The target is Suppressor for copper-sensitivity C, from Enterobacterales.

Target sequence: MKKILITFLLFFASAQVMAADPITPDQEQRAQKLIYDFLFNDPDSPRIGAKNPTLTLVVFTDYNCPYCKKFDPYLEKIVEKHPQVAVVFKFLPFRSESSLTAARDALTVWRSHPEQFMKFNETLMAKKGYHDDASIQEAQKRAGVNVSTPDDTSLVTVKRSLIIAEKLGIQGTPATLIGEGLLPGWVPFEQFDEMVTDALKNR

Starting nanobody (both chains numbered sequentially): QLQLVESGGGLVQAGGSMRLSCAASGSIIIYPMGWHRQAPGKQRELVAAIFSDSTIYDDSVKGRFTISRDNTKNTVYLQMNSLKVEDTAVYYCARQNGIIPPRLYWGQGTQVTVSS

Modelled complex:
Amino acid sequence: MKKILITFLLFFASAQVMAADPITPDQEQRAQKLIYDFLFNDPDSPRIGAKNPTLTLVVFTDYNCPYCKKFDPYLEKIVEKHPQVAVVFKFLPFRSESSLTAARDALTVWRSHPEQFMKFNETLMAKKGYHDDASIQEAQKRAGVNVSTPDDTSLVTVKRSLIIAEKLGIQGTPATLIGEGLLPGWVPFEQFDEMVTDALKNR
Amino acid sequence: QLQLVESGGGLVQAGGSMRLSCAASGSIIIYPMGWHRQAPGKQRELVAAIFSDSTIYDDSVKGRFTISRDNTKNTVYLQMNSLKVEDTAVYYCARQNGIIPPRLYWGQGTQVTVSS
């Protein structure tokens, strides 16, 4: 949490103190477009809610993070309450090796069996404590999927999420992009809903 | 449209204290908020910033100034103690918007004048 703020405010302050070897404006614009498209327009990142949203939330999460587990149920509630809202999932496997295993399996499920993604996601988030191979396999069974070997794209997607999170100053989970702001960590649903409602009014 | 309205500026003697307020027309919780200042003939410079429970201060004000916020009132404060003549400036409230790229939105500013 504190590292997210410090790095995020360094972007705020560092907009005036660029690196010693600055890139050109054209290179910066192209980099911004790539980051934007990965955040909001990536078909390999799971998505729920509106098909043509006016507001897309991006949630950075980890299947072994206790506050991520607490926050996750809010995501379906928010898209049910706001029909113009979509949520995109980005996985940052910070907590353990099984965070990466679970994330890669979830991304593989999204690409092969997208309608089963939310059941798999919910089962992984519902388990208290850390996952192991057995608990991840059990979640696959409950979701009606079988990931014997996660696809190569799942690893690329996780690596891109880690790179982008670092550029945005995100070093902890959950973290949620809401319009032009970033919610670090967990808040009660009423506060989360107020933030989304405010972002919708400014669209 | 976002509006940031600063208040609380004025004339104060060196060694004195003053509190600035910045009222925002919308929620501030998910945005970095900050105070900048611009002295005559100088560039605008960051004074203090707050996001979540973390704060950053310019070295020249550390220990003398405190930034805080009241999320229920959508208001950010700058408590300025032990004021010095060199603190004389127009103080601007700012909200950092945007993910890529970040952008700053500014209030109209409030004058702080510290007399010796």

All structures and binding effects here were predicted by computation, and none was measured.

The first variant, I30M in CDR1, was predicted to bind far better and became the best design so far. Both residues lay against target I178, G181, L182, L183 and M195 and made a backbone hydrogen bond with L182. Flexible methionine may have fitted this hydrophobic patch better than branched isoleucine, though the unchanged contacts don't establish that. Elsewhere, binder I100 traded target L168 for Y36.

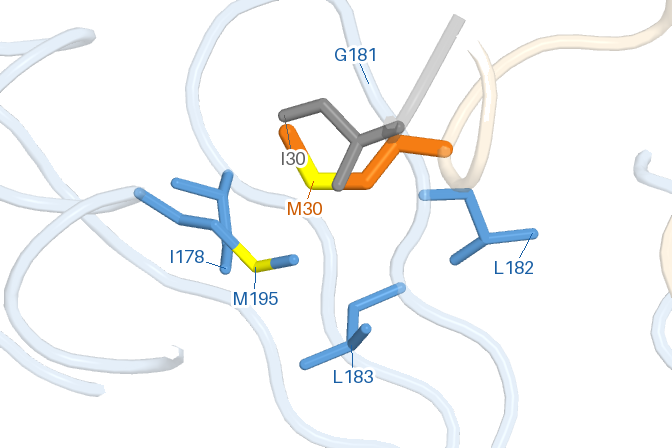
I30M beside target I178, G181, L182, L183 and M195, with the old side chain gray, the new one orange and target residues blue. Here and below, any dashes link polar atoms that lie close in one sampled model; the discussion ignores those that don't recur across predictions.

G34Y with I99K sent computed binding sharply down. Binder G34 had made no lasting contact, while I99 in CDR3 had rested against target L168 and L177. The variant could not be placed reliably. A charge beside those leucines was a plausible cause, but the bulky tyrosine could also have contributed.

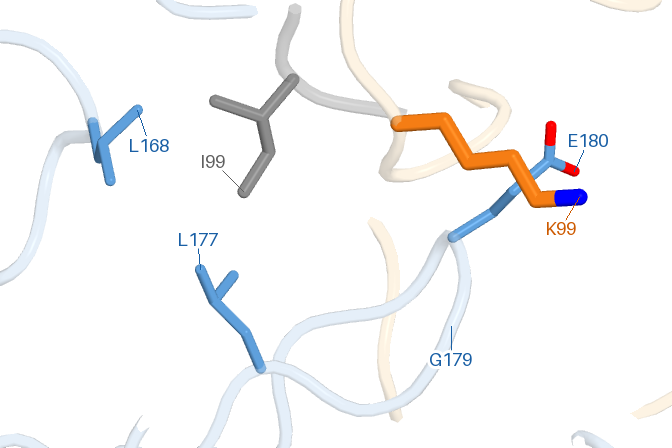
I99K laid onto the earlier pose, near target L168, L177 and E180.

The pair M33L and Q96L was predicted to be strongly deleterious. Binder position 33 went from no steady contact to grazing target F12. Binder Q96 had brushed target L9, F11 and F12, whereas leucine settled against F11. These small changes didn't explain the loss.

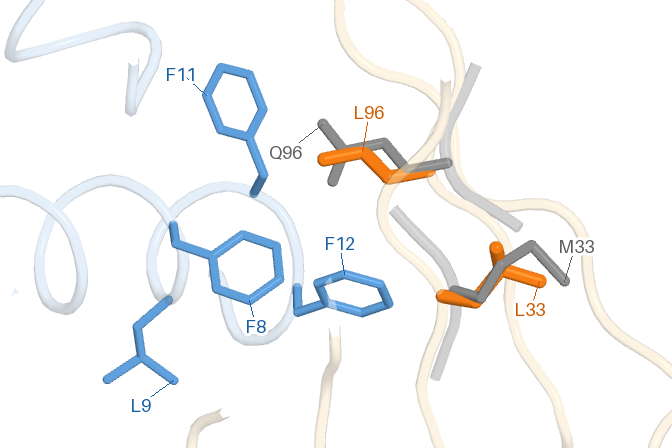
Q96L and M33L with target F8, L9, F11 and F12.

I99V was predicted to be neutral and was not kept. Valine still reached target L168 and L177, suggesting that a smaller hydrophobic residue could do the same job. The pose shifted, with binder H36 and L46 meeting target F11, while H36 left target F12 and binder P102 left F11.

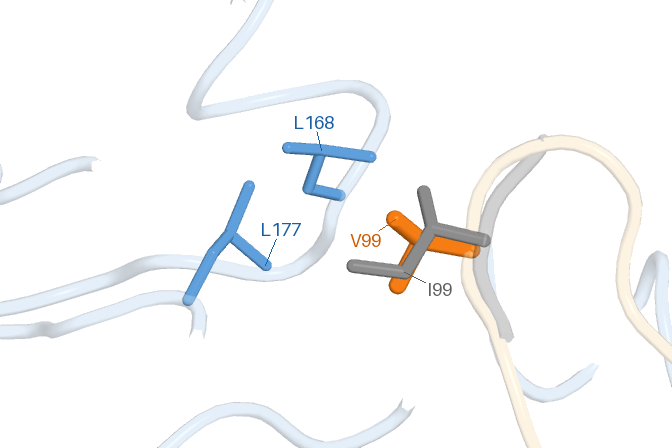
I99V with target L168 and L177.

With P101H in CDR3, computed binding went up, and the substitution joined M30 in the best design so far. Proline had only skimmed target Q32, whereas histidine hydrogen-bonded to it. In the shifted pose, binder I100 gained target L39, while binder H36, P102 and L104 lost contacts with target F11 or F12. Closer engagement of the helix carrying Q32 may have outweighed those losses.

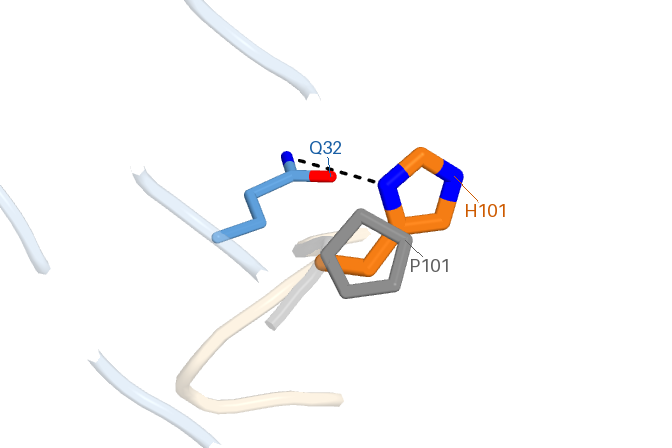
P101H with target Q32.

The I99E variant was predicted to bind far worse. Isoleucine had nestled against target L168, L177 and L182, and with glutamate no dependable pose emerged. Given the tolerance of valine and the result for the lysine-containing pair, this leucine patch probably disfavored charge.

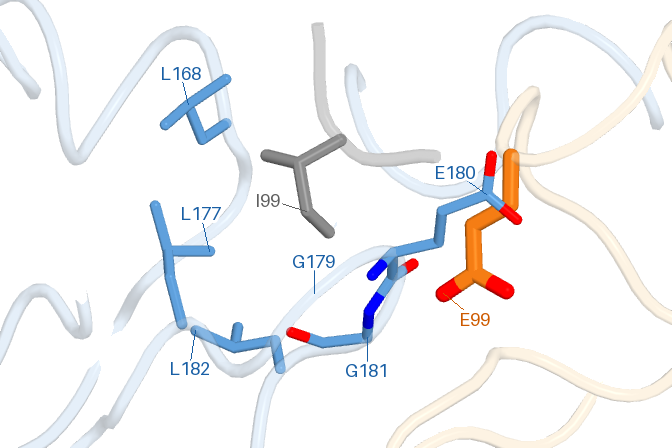
I99E laid onto the earlier pose, near target L168, L177, E180 and L182.

Combining M30I with M33F lowered computed binding greatly. Binder position 30 kept its partners, position 33 still just grazed target F11, and binder F51 gained target I6. Undoing the favorable methionine was a likely contributor, though the phenylalanine's share could not be separated.

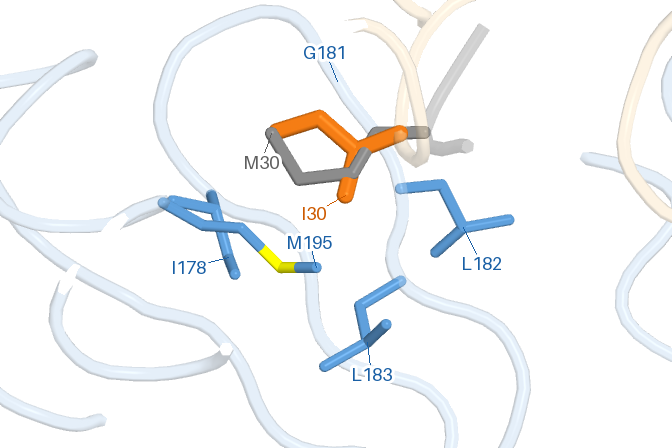
M30I with target I178, G181, L182, L183 and M195.

Q96F was predicted to be highly deleterious. Binder Q96 had leaned on target F11, and the variant had no trustworthy pose. An aromatic ring may have been too bulky at this point in CDR3, despite the hydrophobic surroundings.

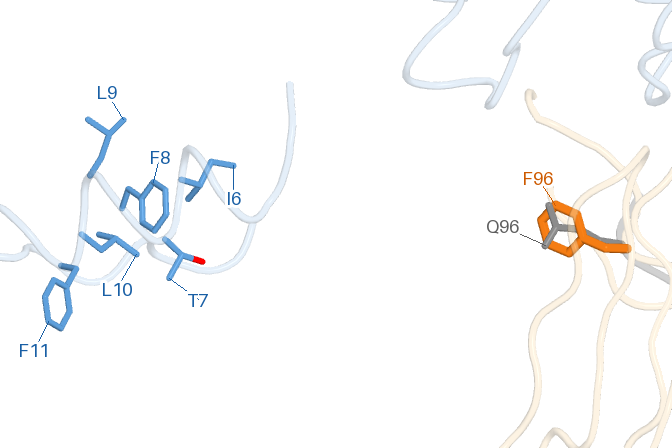
Q96F with the target stretch from I6 to F11.

Computed binding fell steeply with M30K. Methionine had covered the patch around target I178, L183 and M195, while the lysine variant could not be positioned with confidence. Lysine is also long and flexible, so the cost of burying its charge was the likely problem.

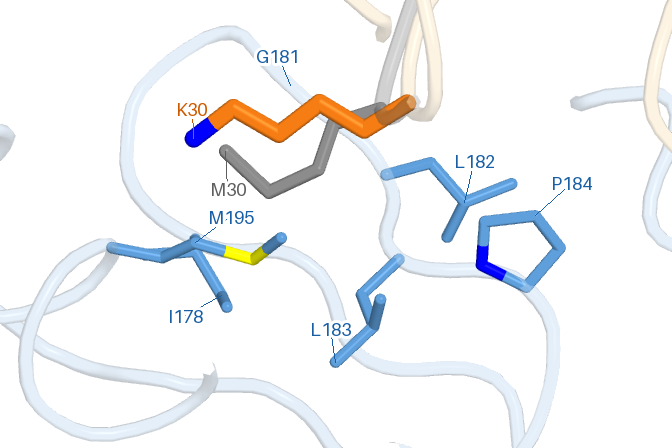
M30K with target I178, L182, L183 and M195.

P32Q in CDR1 left computed binding about level and was not carried forward. Proline had sat against target F8 and F11, whereas glutamine only brushed F11 and F12. The pose moved and binder F51 also lost target F8, which suggested that these contacts were dispensable.

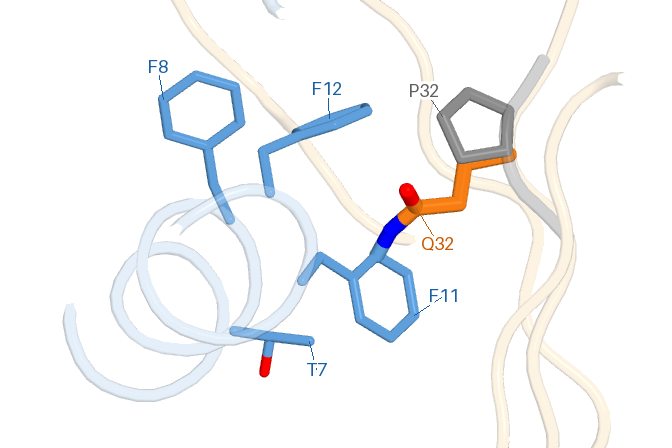
P32Q with target T7, F8, F11 and F12.

The variant carrying I56M and Q96D was predicted to bind much worse. Binder position 56 in CDR2 moved from target F8 and F12 to F11. Position 96 left target F11 for F8, L9 and L10, hydrogen-bonding to the backbone of L9 and L10. As the pose shifted, binder N97 and G98 lost their hydrogen bonds to target E180, and binder I100 left target Q32 for F40 and E180, bonding to the latter through its backbone. The new contacts apparently did not make up for the old CDR3 arrangement, but neither substitution could be blamed alone.

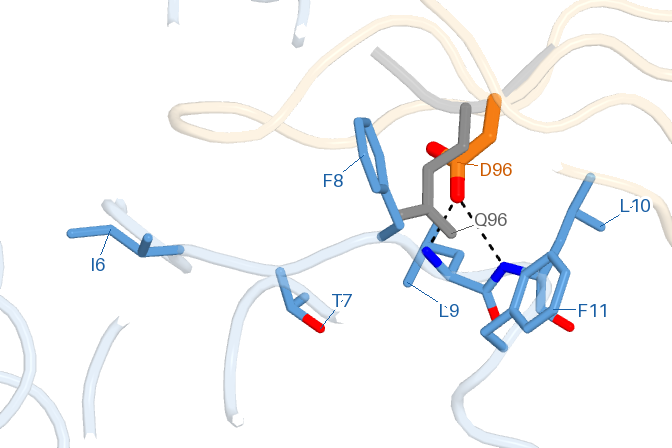
Q96D with target residues I6 through F11.

Together, M30I and I99V were predicted to be deleterious. The pose shifted, but binder position 30 retained its contacts, and position 99 kept target L168 and L177 while exchanging L182 for G181. Since I99V alone had been neutral on an earlier design, losing methionine was the likelier cause.

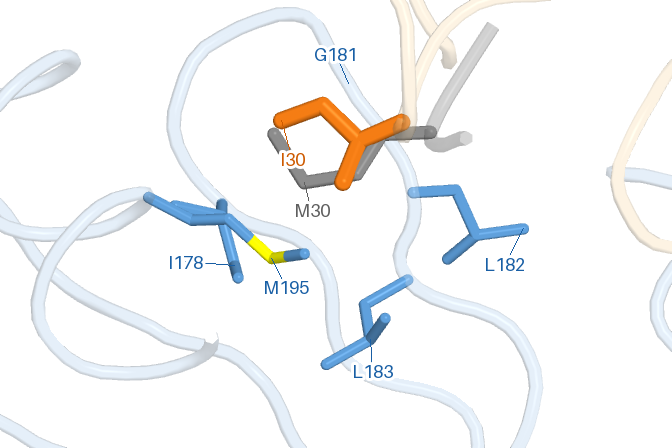
M30I amid target I178, G181, L182, L183 and M195.

Y31N plus I56Y brought a large drop in computed binding. Binder Y31 had lain against target E180 and G181, which asparagine scarcely reached. Tyrosine at binder position 56 lost isoleucine's contacts with target F8 and F12 and found no stable replacement. Either loss of packing could have mattered.

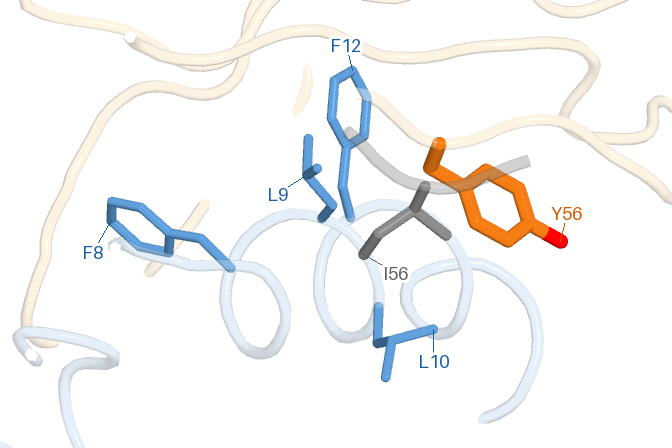
I56Y with target F8, L9, L10 and F12.

I29S in CDR1 was predicted to weaken binding substantially. Isoleucine had pressed against target M195, and serine hardly touched it. The small polar side chain probably left that hydrophobic surface poorly covered.

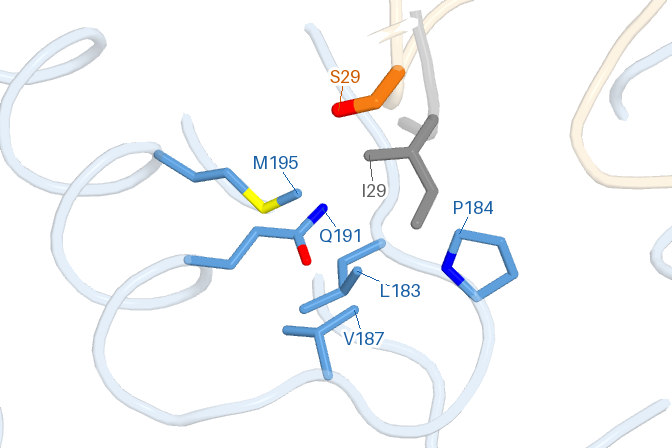
I29S with target L183, V187, Q191 and M195.

The A94M and H101V variant was predicted to bind better and became the best design so far. Binder A94 had grazed target F11, while methionine made no persistent contact. Valine replaced histidine's hydrogen bond to target Q32 with packing against the same residue, so that bond appeared inessential. The pose also shifted, with binder I56 gaining target I6 and binder P32 losing target F8. Neither substitution was tested alone, so the credit stayed with the pair.

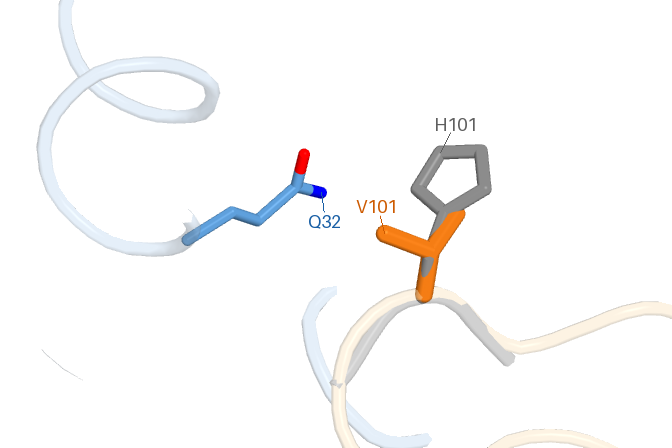
H101V with target Q32.

With N97E, computed binding went down. Asparagine had hydrogen-bonded to and packed against target E180, whereas glutamate made only glancing contact, plausibly because the like charges repelled. In the altered pose, binder I56 lost target I6 and binder P102 lost target F12.

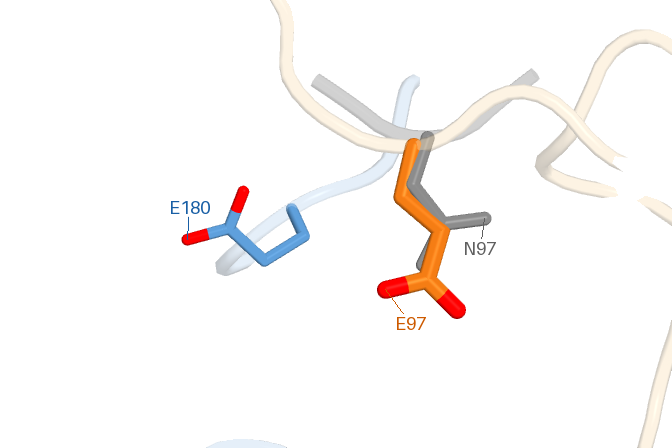
N97E with target E180.

The best design overall carried I30M, A94M and P101V relative to the start. It was predicted to bind far better than the starting nanobody, with a confidently modelled interface.

Final sequence: QLQLVESGGGLVQAGGSMRLSCAASGSIIMYPMGWHRQAPGKQRELVAAIFSDSTIYDDSVKGRFTISRDNTKNTVYLQMNSLKVEDTAVYYCMRQNGIIVPRLYWGQGTQVTVSS

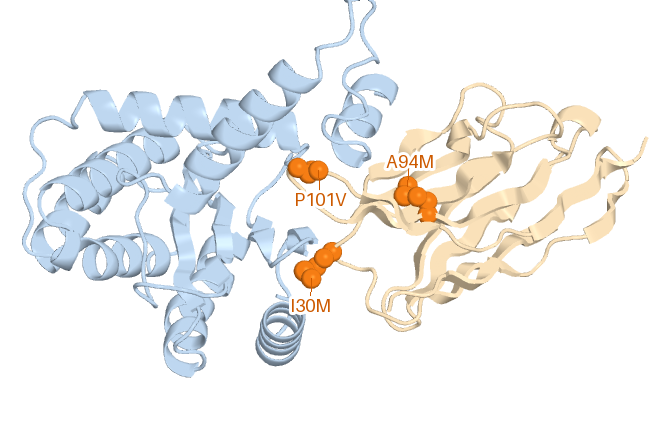
The whole final complex, with the target pale blue, the binder pale orange and side chains that differ from the start as orange spheres.

The predictions favored a binder that covered the target's hydrophobic patches and offered polar partners to target E180. In CDR1, that meant methionine at 30, with its backbone bonded to target L182, and a hydrophobic residue such as isoleucine at 29 against target M195. In CDR3, it meant isoleucine or valine at 99 against target L168 and L177, with binder I100 lying along target Q32, I35, Y36 and L39. At binder position 101, histidine, or valine together with M94, was preferred to proline. Target E180 was held by hydrogen bonds from binder N97 and the G98 backbone and by a salt bridge from binder R103, although G98, I100 and R103 were never varied.

The predictions disfavored charge at binder positions 30 and 99, an acid at 97 and a small polar residue at 29. They also favored keeping binder Q96, since every variant replacing it fared far worse, though only Q96F was tested alone. Contacts with the target's N-terminal stretch around F8 to F12 moved readily between poses and were a less dependable guide.